A phenylalanine, the only aromatic residue at the site, sits among leucines and acidic side chains in the loops of our target, a pentapeptide repeat-containing protein from Neosynechococcus sphagnicola. The binder is a nanobody, with binding loops CDR1, CDR2 and CDR3. All structures and effects described here come from computation, not from experiment.

Target: MLERYAAGERDFSRQQLSGINLSGANLRGAKLAISDLSAADLSYADLRGSDLSGANLNRAKLSQANLQGANLKTANFEGAVLRGANLSQTNLSWATLKAANLFEATLAGAILFETKLSMAVLPDGTCLD

Starting nanobody: QVQLVESGGGSVQAGGSLRLSCAASGTGFILRYMGWFRQAPGKEREGVAALSVLSGKTYYADSVKGRFTVSLDNAKNTVYLQMNSLKPEDTALYYCAAERLSSRRRRFLENPDYWGQGTQVTVSA

Co-folded model of the target and the binder:
């Protein structure tokens, strides 16, 4: 995957990528719509301006990932670890963050229309019911 | 900490329009509600308009329905109050207010978490 990205490929939509190790990867502008990234390691990855709409990120590791400006509409972040992630300027409409860990994440300018946040750890450390 | 900064107040003749804005800044928060209150001299502070950040649902005092519109620019963390068909009785100090999602009390209209400094709106006959 990363060699293809380095060669200029950007469309990785609808891929089966469960458990993939992409820690620290450069994936700016990658199209990952509807891909299965469950339990993937995306910690410290650069995902700025990427398309993750409808992606399955259940239990993914996204600590310190940079998602600024990403399209996250309808994505599944249930149980994901987003500690210190940059979610500024993202579209999280209809996404689920149920039980996600957002401790110290940034969300400036994020669209949270109909976003599900039950049991999430919020950026200030508060746990929702 | 959340800081709220209002702007757009001023003087206008009856029938005129003004647009207030309120920028929210700070770190470590997600807002549940943003909205506007006002206080005329010698009167109690009253709610004017509010918006749910998560649902987009809007709420208005009966006295301003059809004349005032509250809206949100998510990219700027800024709430607006468009005030049309202004009347002398709309003269007041207008305050921006906000409630955090982490707030344990969902009583925005009674006890918001944060207040701006206020911006004066004066409507002359």
């Amino acid at each position: 995957m990363l060699e293809r990205y380095a060669a200029g490929e950007r469309d990785f939509s609808r891929q089966q990528l469960s458990g993939i190790n992409l820690s620290g990867a450069n994936l700016r502008g990658a199209k990952l719509a509807i891909s299965d990234l469950s339990a993937a390691d995306l910690s410290y990855a650069d995902l700025r301006g990427s398309d993750l709409s409808g992606a399955n990120l259940n239990r993914a590791k996204l600590s310190q990932a940079n998602l600024q400006g990403a399209n996250l509409k309808t994505a599944n972040f249930e149980g994901a670890v987003l500690r210190g992630a940059n979610l500024s300027q993202t579209n999280l409409s209809w996404a689920t963050l149920k039980a996600a860990n957002l401790f110290e994440a940034t969300l400036a300018g994020a669209i949270l229309f109909e976003t599900k946040l039950s049991m999430a750890v919020l950026p200030d450390g508060t746990c929702l019911d | 900490q959340v800081q709220l900064v209002e702007s757009g107040g001023g003087s206008v003749q009856a029938g005129g329009s003004l647009r207030l804005s309120c920028a929210a800044s700070g770190t470590g928060f997600i807002l549940r509600y943003m909205g506007w209150f006002r206080q005329a001299p010698g009167k109690e502070r009253e709610g004017v308009a509010a918006l749910s950040v998560l649902s987009g649902k809007t709420y208005y005092a009966d006295s301003v329905k059809g004349r005032f519109t509250v809206s949100l620019d998510n990219a700027k963390n800024t709430v607006y109050l468009q005030m049309n068909s202004l009347k002398p009785e709309d003269t007041a100090l207008y305050y921006c207010a906000a409630e955090r999602l982490s707030s344990r009390r969902r009583r925005f209209l009674e006890n918001p978490d944060y207040w701006g400094q206020g911006t004066q709106v004066t409507v002359s006959a």

Numbering runs sequentially along each chain, not by an antibody scheme. Each variant makes one replacement in the parent sequence, the best nanobody so far.

## Variant 1

Leu54 in CDR2 rests against target Leu112 and shares a backbone hydrogen bond with Glu114. What does phenylalanine in place of Leu54 mean for binding?

Prediction: Enhanced binding. The ring keeps those contacts and adds target Thr115 and Leu117, probably filling the space better, although binder Ser102 loses its contacts with target Asp124 and Thr126. Phe54 joins the parent sequence.

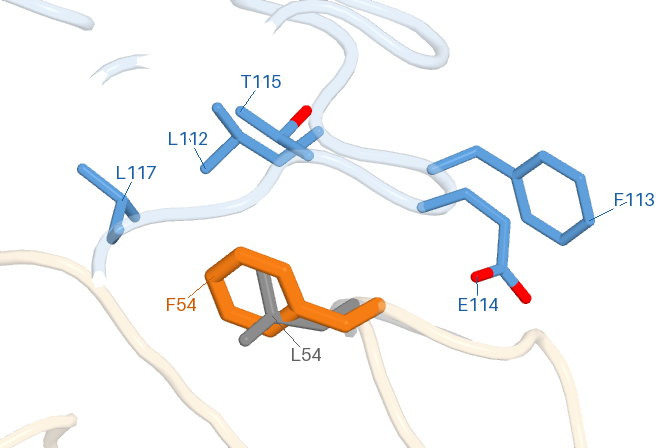
Phenylalanine (orange) in place of Leu54 (gray), with target Leu112, Glu114, Thr115 and Leu117 (blue). In every panel, a dashed line is a polar contact in that particular model; some don't hold up in repeat predictions, and the text doesn't count them.

## Variant 2

Gly56 in CDR2 only grazes target Phe113. Does tryptophan in place of Gly56 damage binding?

Prediction: It doesn't; binding improves greatly. Tryptophan lies against target Ile111 and Phe113, likely covering hydrophobic surface that glycine leaves exposed. Binder Val53 also meets target Leu112. Trp56 is carried forward.

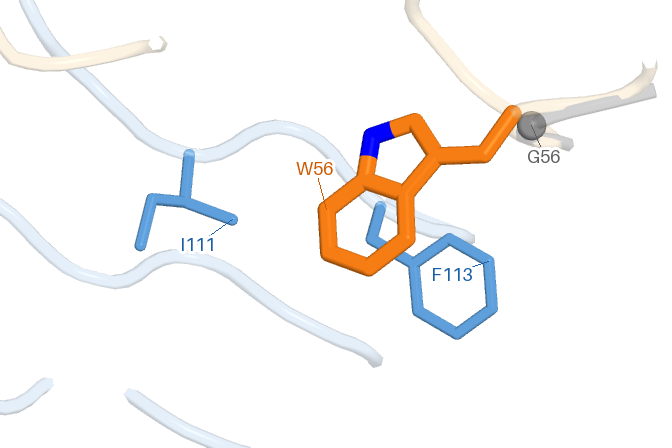
Tryptophan in place of Gly56, with target Ile111 and Phe113.

## Variant 3

Leu101 in CDR3 contacts target Leu122 and Leu128. Briefly: isoleucine in place of Leu101, and binding?

Prediction: No real effect. Isoleucine keeps only the Leu128 contact, but its similar size and greasiness apparently suffice. The parent sequence keeps leucine.

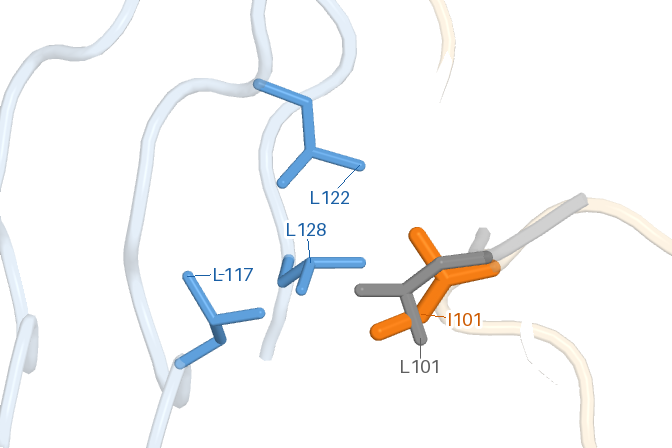
Isoleucine in place of Leu101, with target Leu117, Leu122 and Leu128.

## Variant 4

Binder Phe54 sits against target Leu112, Thr115 and Leu117. What follows from tryptophan in place of Phe54?

Prediction: Sharply reduced binding. Tryptophan makes the same contacts, while binder Val53 loses target Leu112. The larger ring may crowd the loop, though the contacts hardly explain so large a drop. Phe54 stays.

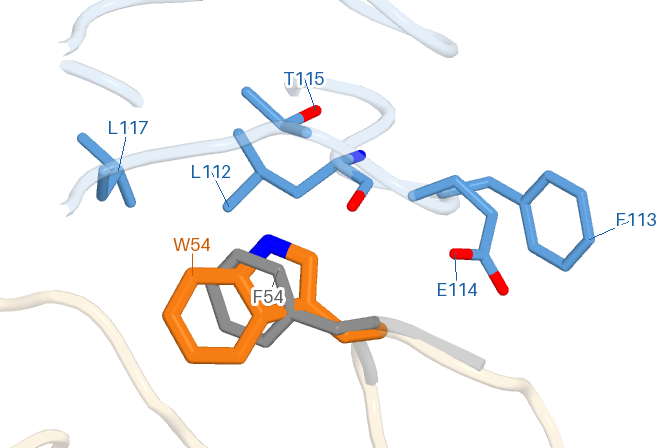
Tryptophan in place of Phe54, with target Leu112, Thr115 and Leu117.

## Variant 5

Besides touching that leucine-rich patch, binder Phe54 bonds to the backbone of target Glu114. Does glutamate in place of Phe54 harm binding?

Prediction: It does; binding suffers badly. No reliable bound arrangement emerges, so new contacts cannot be described. A negative charge plausibly fits poorly among leucines and beside Glu114. The replacement is dropped.

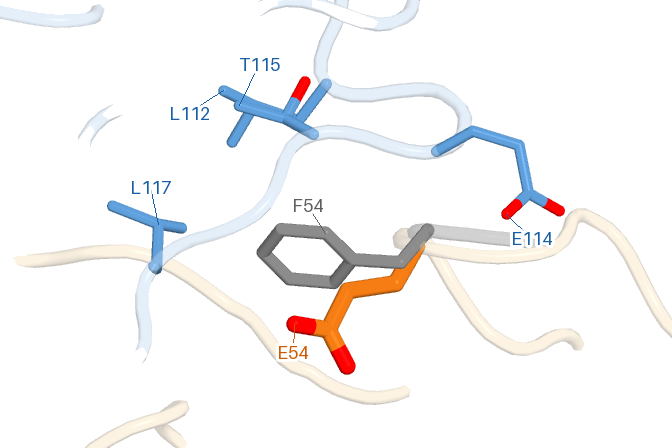
Glutamate in place of Phe54, with target Leu112, Glu114 and Leu117.

## Variant 6

Binder Leu101 leans on target Leu122 and Leu128. In short, what does glycine in place of Leu101 do to binding?

Prediction: Impairs it severely. Glycine scarcely reaches either leucine, and binder Phe54 loses target Thr115. Lost hydrophobic contact and a looser loop are likely causes. Leu101 stays.

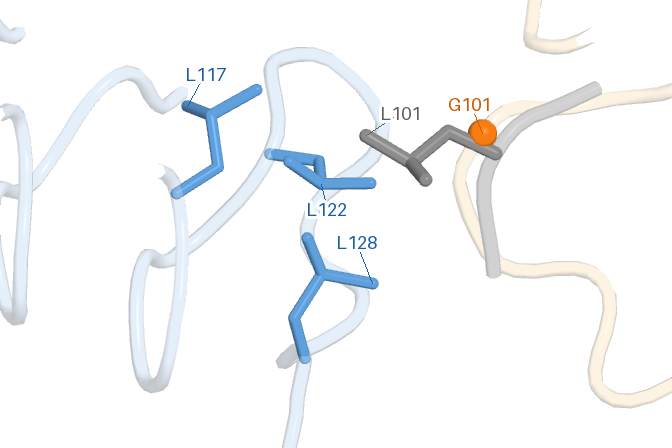
Glycine in place of Leu101, with target Leu122 and Leu128.

## Variant 7

Ser55 in CDR2 just brushes target Phe113 and Glu114. What is the consequence of tyrosine in place of Ser55?

Prediction: Essentially unaltered binding. Tyrosine settles against target Glu114, and binder Ser102 hydrogen-bonds to target Asp124. These polar partners may be equally content in water. Ser55 remains.

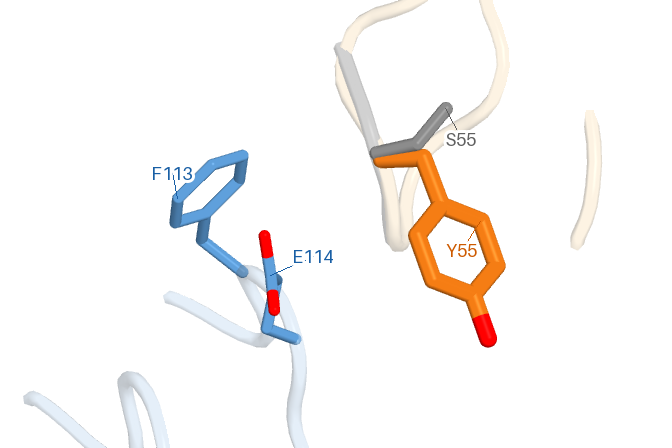
Tyrosine in place of Ser55, with target Phe113 and Glu114.

## Variant 8

Gly28 in CDR1 makes only glancing contact with target Pro123 and Asp124. Does tyrosine in place of Gly28 damage binding?

Prediction: It doesn't; binding improves. Tyrosine spans target Glu104, Ala105 and Pro123, and Ser103 in CDR3 gains contact and a hydrogen bond with target Asp129. Aromatic rings stack well on proline, which may explain the gain. Tyr28 enters the parent sequence.

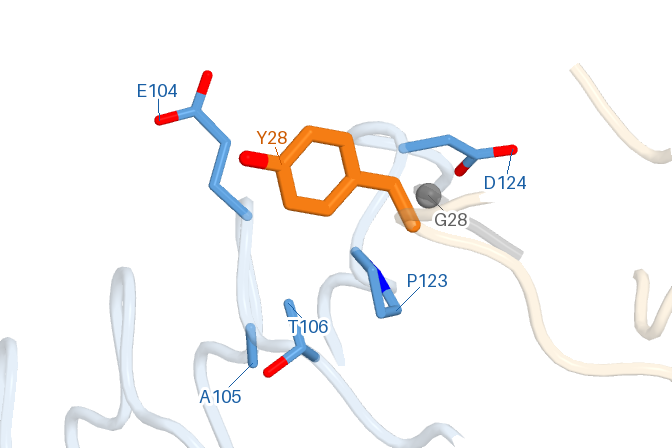
Tyrosine in place of Gly28, with target Glu104, Ala105 and Pro123.

## Variant 9

Binder Ser103 touches target Asp129 and hydrogen-bonds to its backbone. Briefly: arginine in place of Ser103, and binding?

Prediction: Little effect. Arginine forms a salt bridge with target Asp129 and moves the hydrogen bond to the backbone of Cys127, while binder Arg100 pairs with target Asp124. The cost of stripping water from these charges may cancel their attraction. Ser103 is retained.

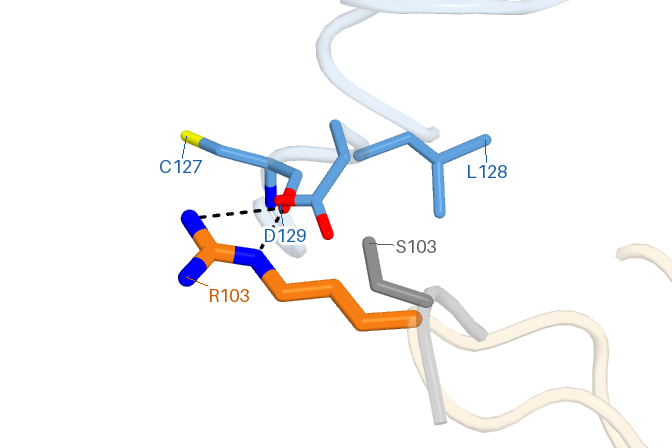
Arginine in place of Ser103, with target Cys127 and Asp129.

## Variant 10

Binder Trp56 covers target Ile111 and Phe113. What does isoleucine in place of Trp56 mean for binding?

Prediction: Reduced binding. Isoleucine holds Phe113 but misses Ile111, suggesting that this surface needs breadth as well as hydrophobicity. Trp56 stays.

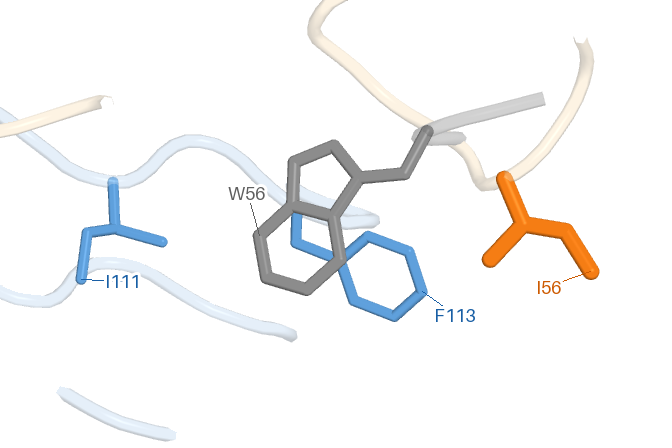
Isoleucine in place of Trp56, with target Ile111 and Phe113.

## Variant 11

Binder Tyr28 lies across target Glu104, Ala105 and Pro123. Does valine in place of Tyr28 hurt binding?

Prediction: It does; binding suffers greatly. Valine merely skims target Pro123 and Asp124, and seems too short to stand in for the ring. Tyr28 remains.

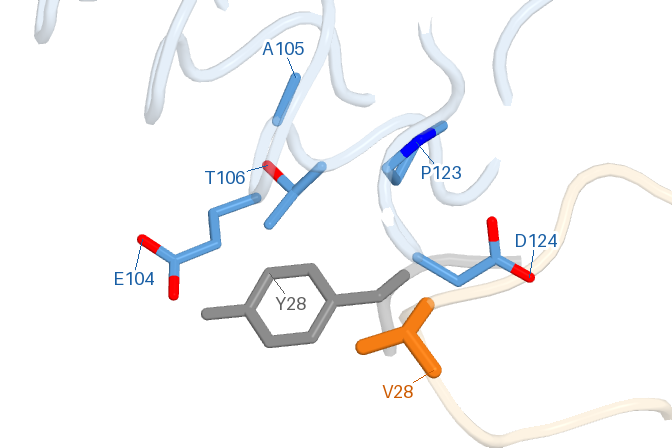
Valine in place of Tyr28, with target Glu104, Pro123 and Asp124.

## Variant 12

Binder Leu101 nestles against target Leu122 and Leu128. In brief, how does methionine in place of Leu101 affect binding?

Prediction: Hardly at all. Methionine reaches both leucines, so its flexible nonpolar chain appears to do the same job. The parent sequence is unchanged.

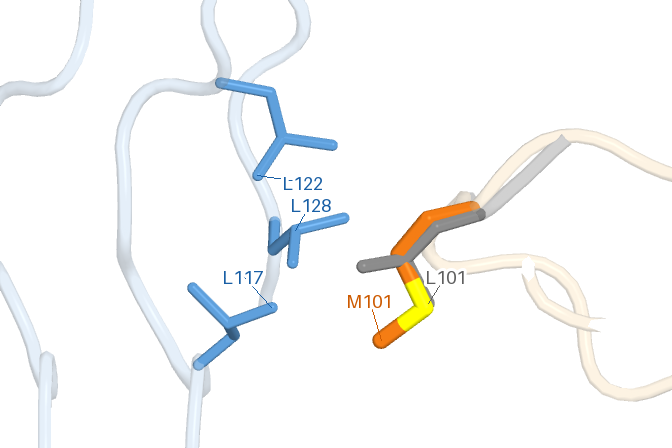
Methionine in place of Leu101, with target Leu122 and Leu128.

## Variant 13

Ser102 in CDR3 lightly brushes target Leu128. What follows from methionine in place of Ser102?

Prediction: Reduced binding. Methionine engages Leu128 no better, and binder Ser103 loses its hold on target Asp129. The extra bulk may shift the loop. Ser102 stays.

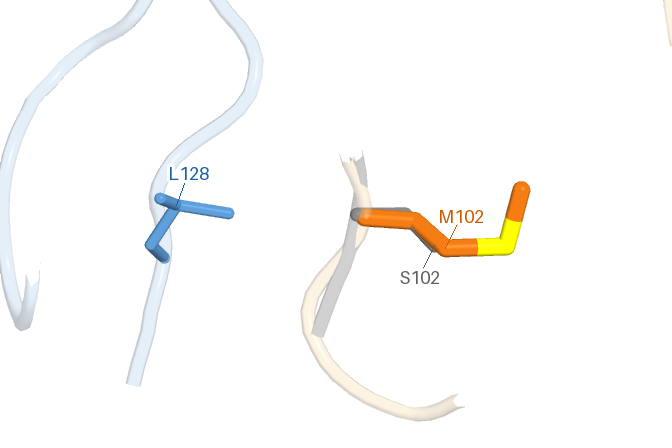
Methionine in place of Ser102, with target Leu128.

## Variant 14

Binder Tyr28 meets target Glu104, Ala105 and Pro123. Does tryptophan in place of Tyr28 damage binding?

Prediction: It does; binding suffers heavily. Tryptophan keeps Glu104 and Pro123 but loses Ala105, and binder Ser103 no longer rests on target Asp129. New polar links, from binder Arg100 to target Asp124 and Thr126 and from binder Ser103 to target Cys127, do not compensate. Ring shape probably matters. Tyr28 is kept.

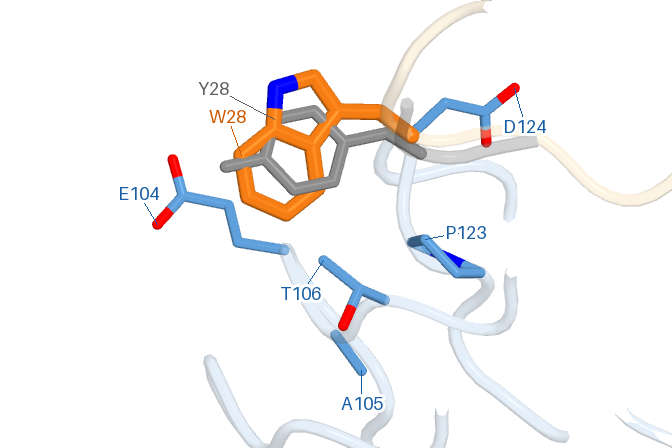
Tryptophan in place of Tyr28, with target Glu104, Ala105 and Pro123.

## Variant 15

Binder Ser102 has only faint contact with target Leu128. Briefly: glycine in place of Ser102, and binding?

Prediction: Impairs it greatly. Glycine grazes target Leu122, Thr126 and Leu128. In CDR2, Val53, Phe54 and Trp56 lose target Leu112, Thr115 and Ile111, respectively. Perhaps a more flexible CDR3 changes how the whole nanobody sits. Serine remains.

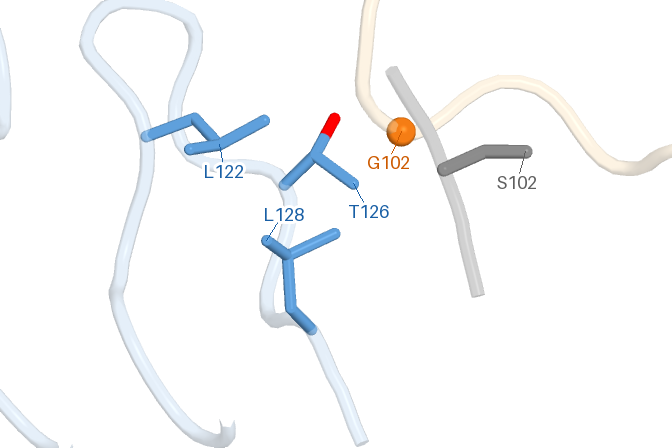
Glycine in place of Ser102, with target Leu122, Thr126 and Leu128.

## Variant 16

Binder Phe54 still contacts target Leu112, Thr115 and Leu117. With Tyr28 now in the parent sequence, what is the consequence of tryptophan in place of Phe54?

Prediction: Much reduced binding again. Tryptophan keeps these contacts, but binder Val53 loses target Leu112, and binder Asn77 and Ser103 lose hydrogen bonds to target Gly109 and Asp129. A salt bridge from binder Arg100 to target Asp124 does not offset what looks like crowding. Phe54 stays.

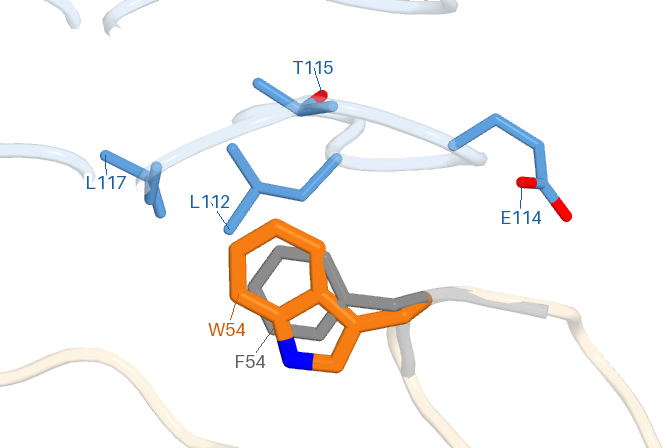
Tryptophan in place of Phe54, with target Leu112, Thr115 and Leu117.

## Variant 17

The ring of binder Tyr28 reaches target Glu104, Ala105 and Pro123. Does proline in place of Tyr28 harm binding?

Prediction: It does; binding suffers. Only the Pro123 contact survives, presumably because proline's compact ring lacks the reach. The replacement is dropped.

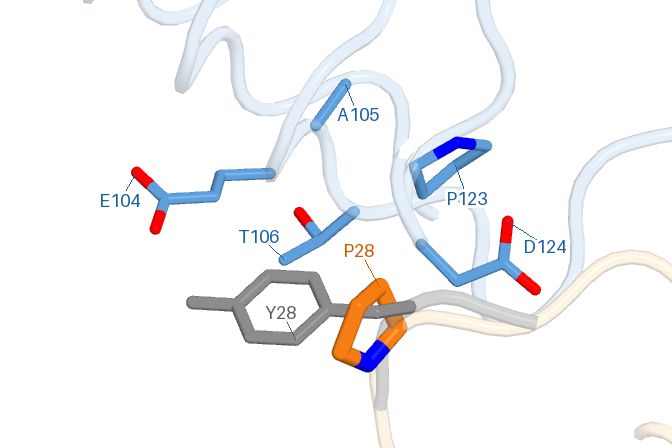
Proline in place of Tyr28, with target Glu104, Ala105 and Pro123.

## Variant 18

Ile30 in CDR1 touches target Leu107 and Pro123. In short: valine in place of Ile30, and binding?

Prediction: No appreciable effect. Valine keeps Pro123 and gives up Leu107, which suggests that the latter contact adds little. Ile30 is retained.

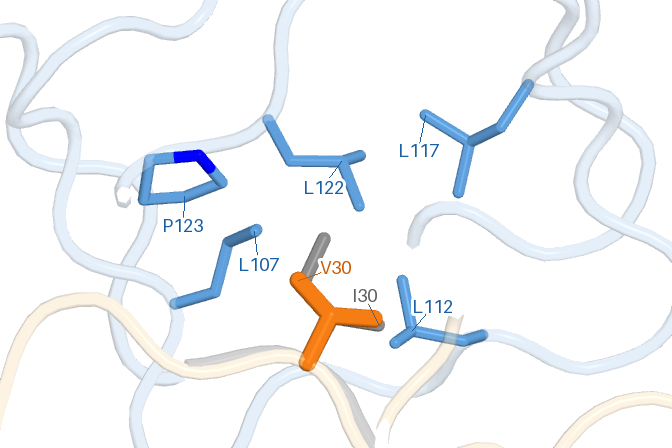
Valine in place of Ile30, with target Leu107 and Pro123.

## What the target wants

The best design is variant 8, with tyrosine in place of Gly28, phenylalanine in place of Leu54 and tryptophan in place of Gly56. Its interface is modelled with confidence, and its predicted binding is far better than that of the starting nanobody.

Final nanobody: QVQLVESGGGSVQAGGSLRLSCAASGTYFILRYMGWFRQAPGKEREGVAALSVFSWKTYYADSVKGRFTVSLDNAKNTVYLQMNSLKPEDTALYYCAAERLSSRRRRFLENPDYWGQGTQVTVSA

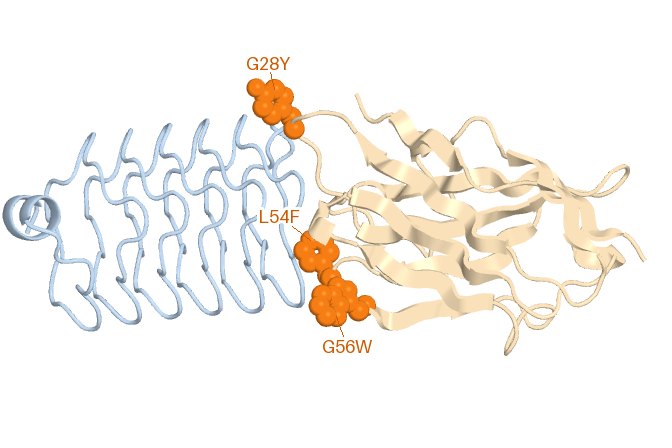
The final complex, with the target pale blue, the binder pale orange and the changed side chains as orange spheres.

The predictions favor aromatic side chains matched in size to their patches: tyrosine at binder position 28 against target Glu104, Ala105 and Pro123, phenylalanine at 54 against Leu112, Thr115 and Leu117, and tryptophan at 56 over Ile111 and Phe113. They also favor leucine, isoleucine or methionine at binder position 101, isoleucine or valine at 30, and serine at 102, perhaps for loop shape.

They argue against tryptophan or glutamate at 54; valine, proline or tryptophan at 28; isoleucine at 56; methionine at 102; and glycine at 101 or 102. Although the site carries several acidic residues, the added salt bridges bring no predicted gain, and well-fitted nonpolar contact appears to count for more.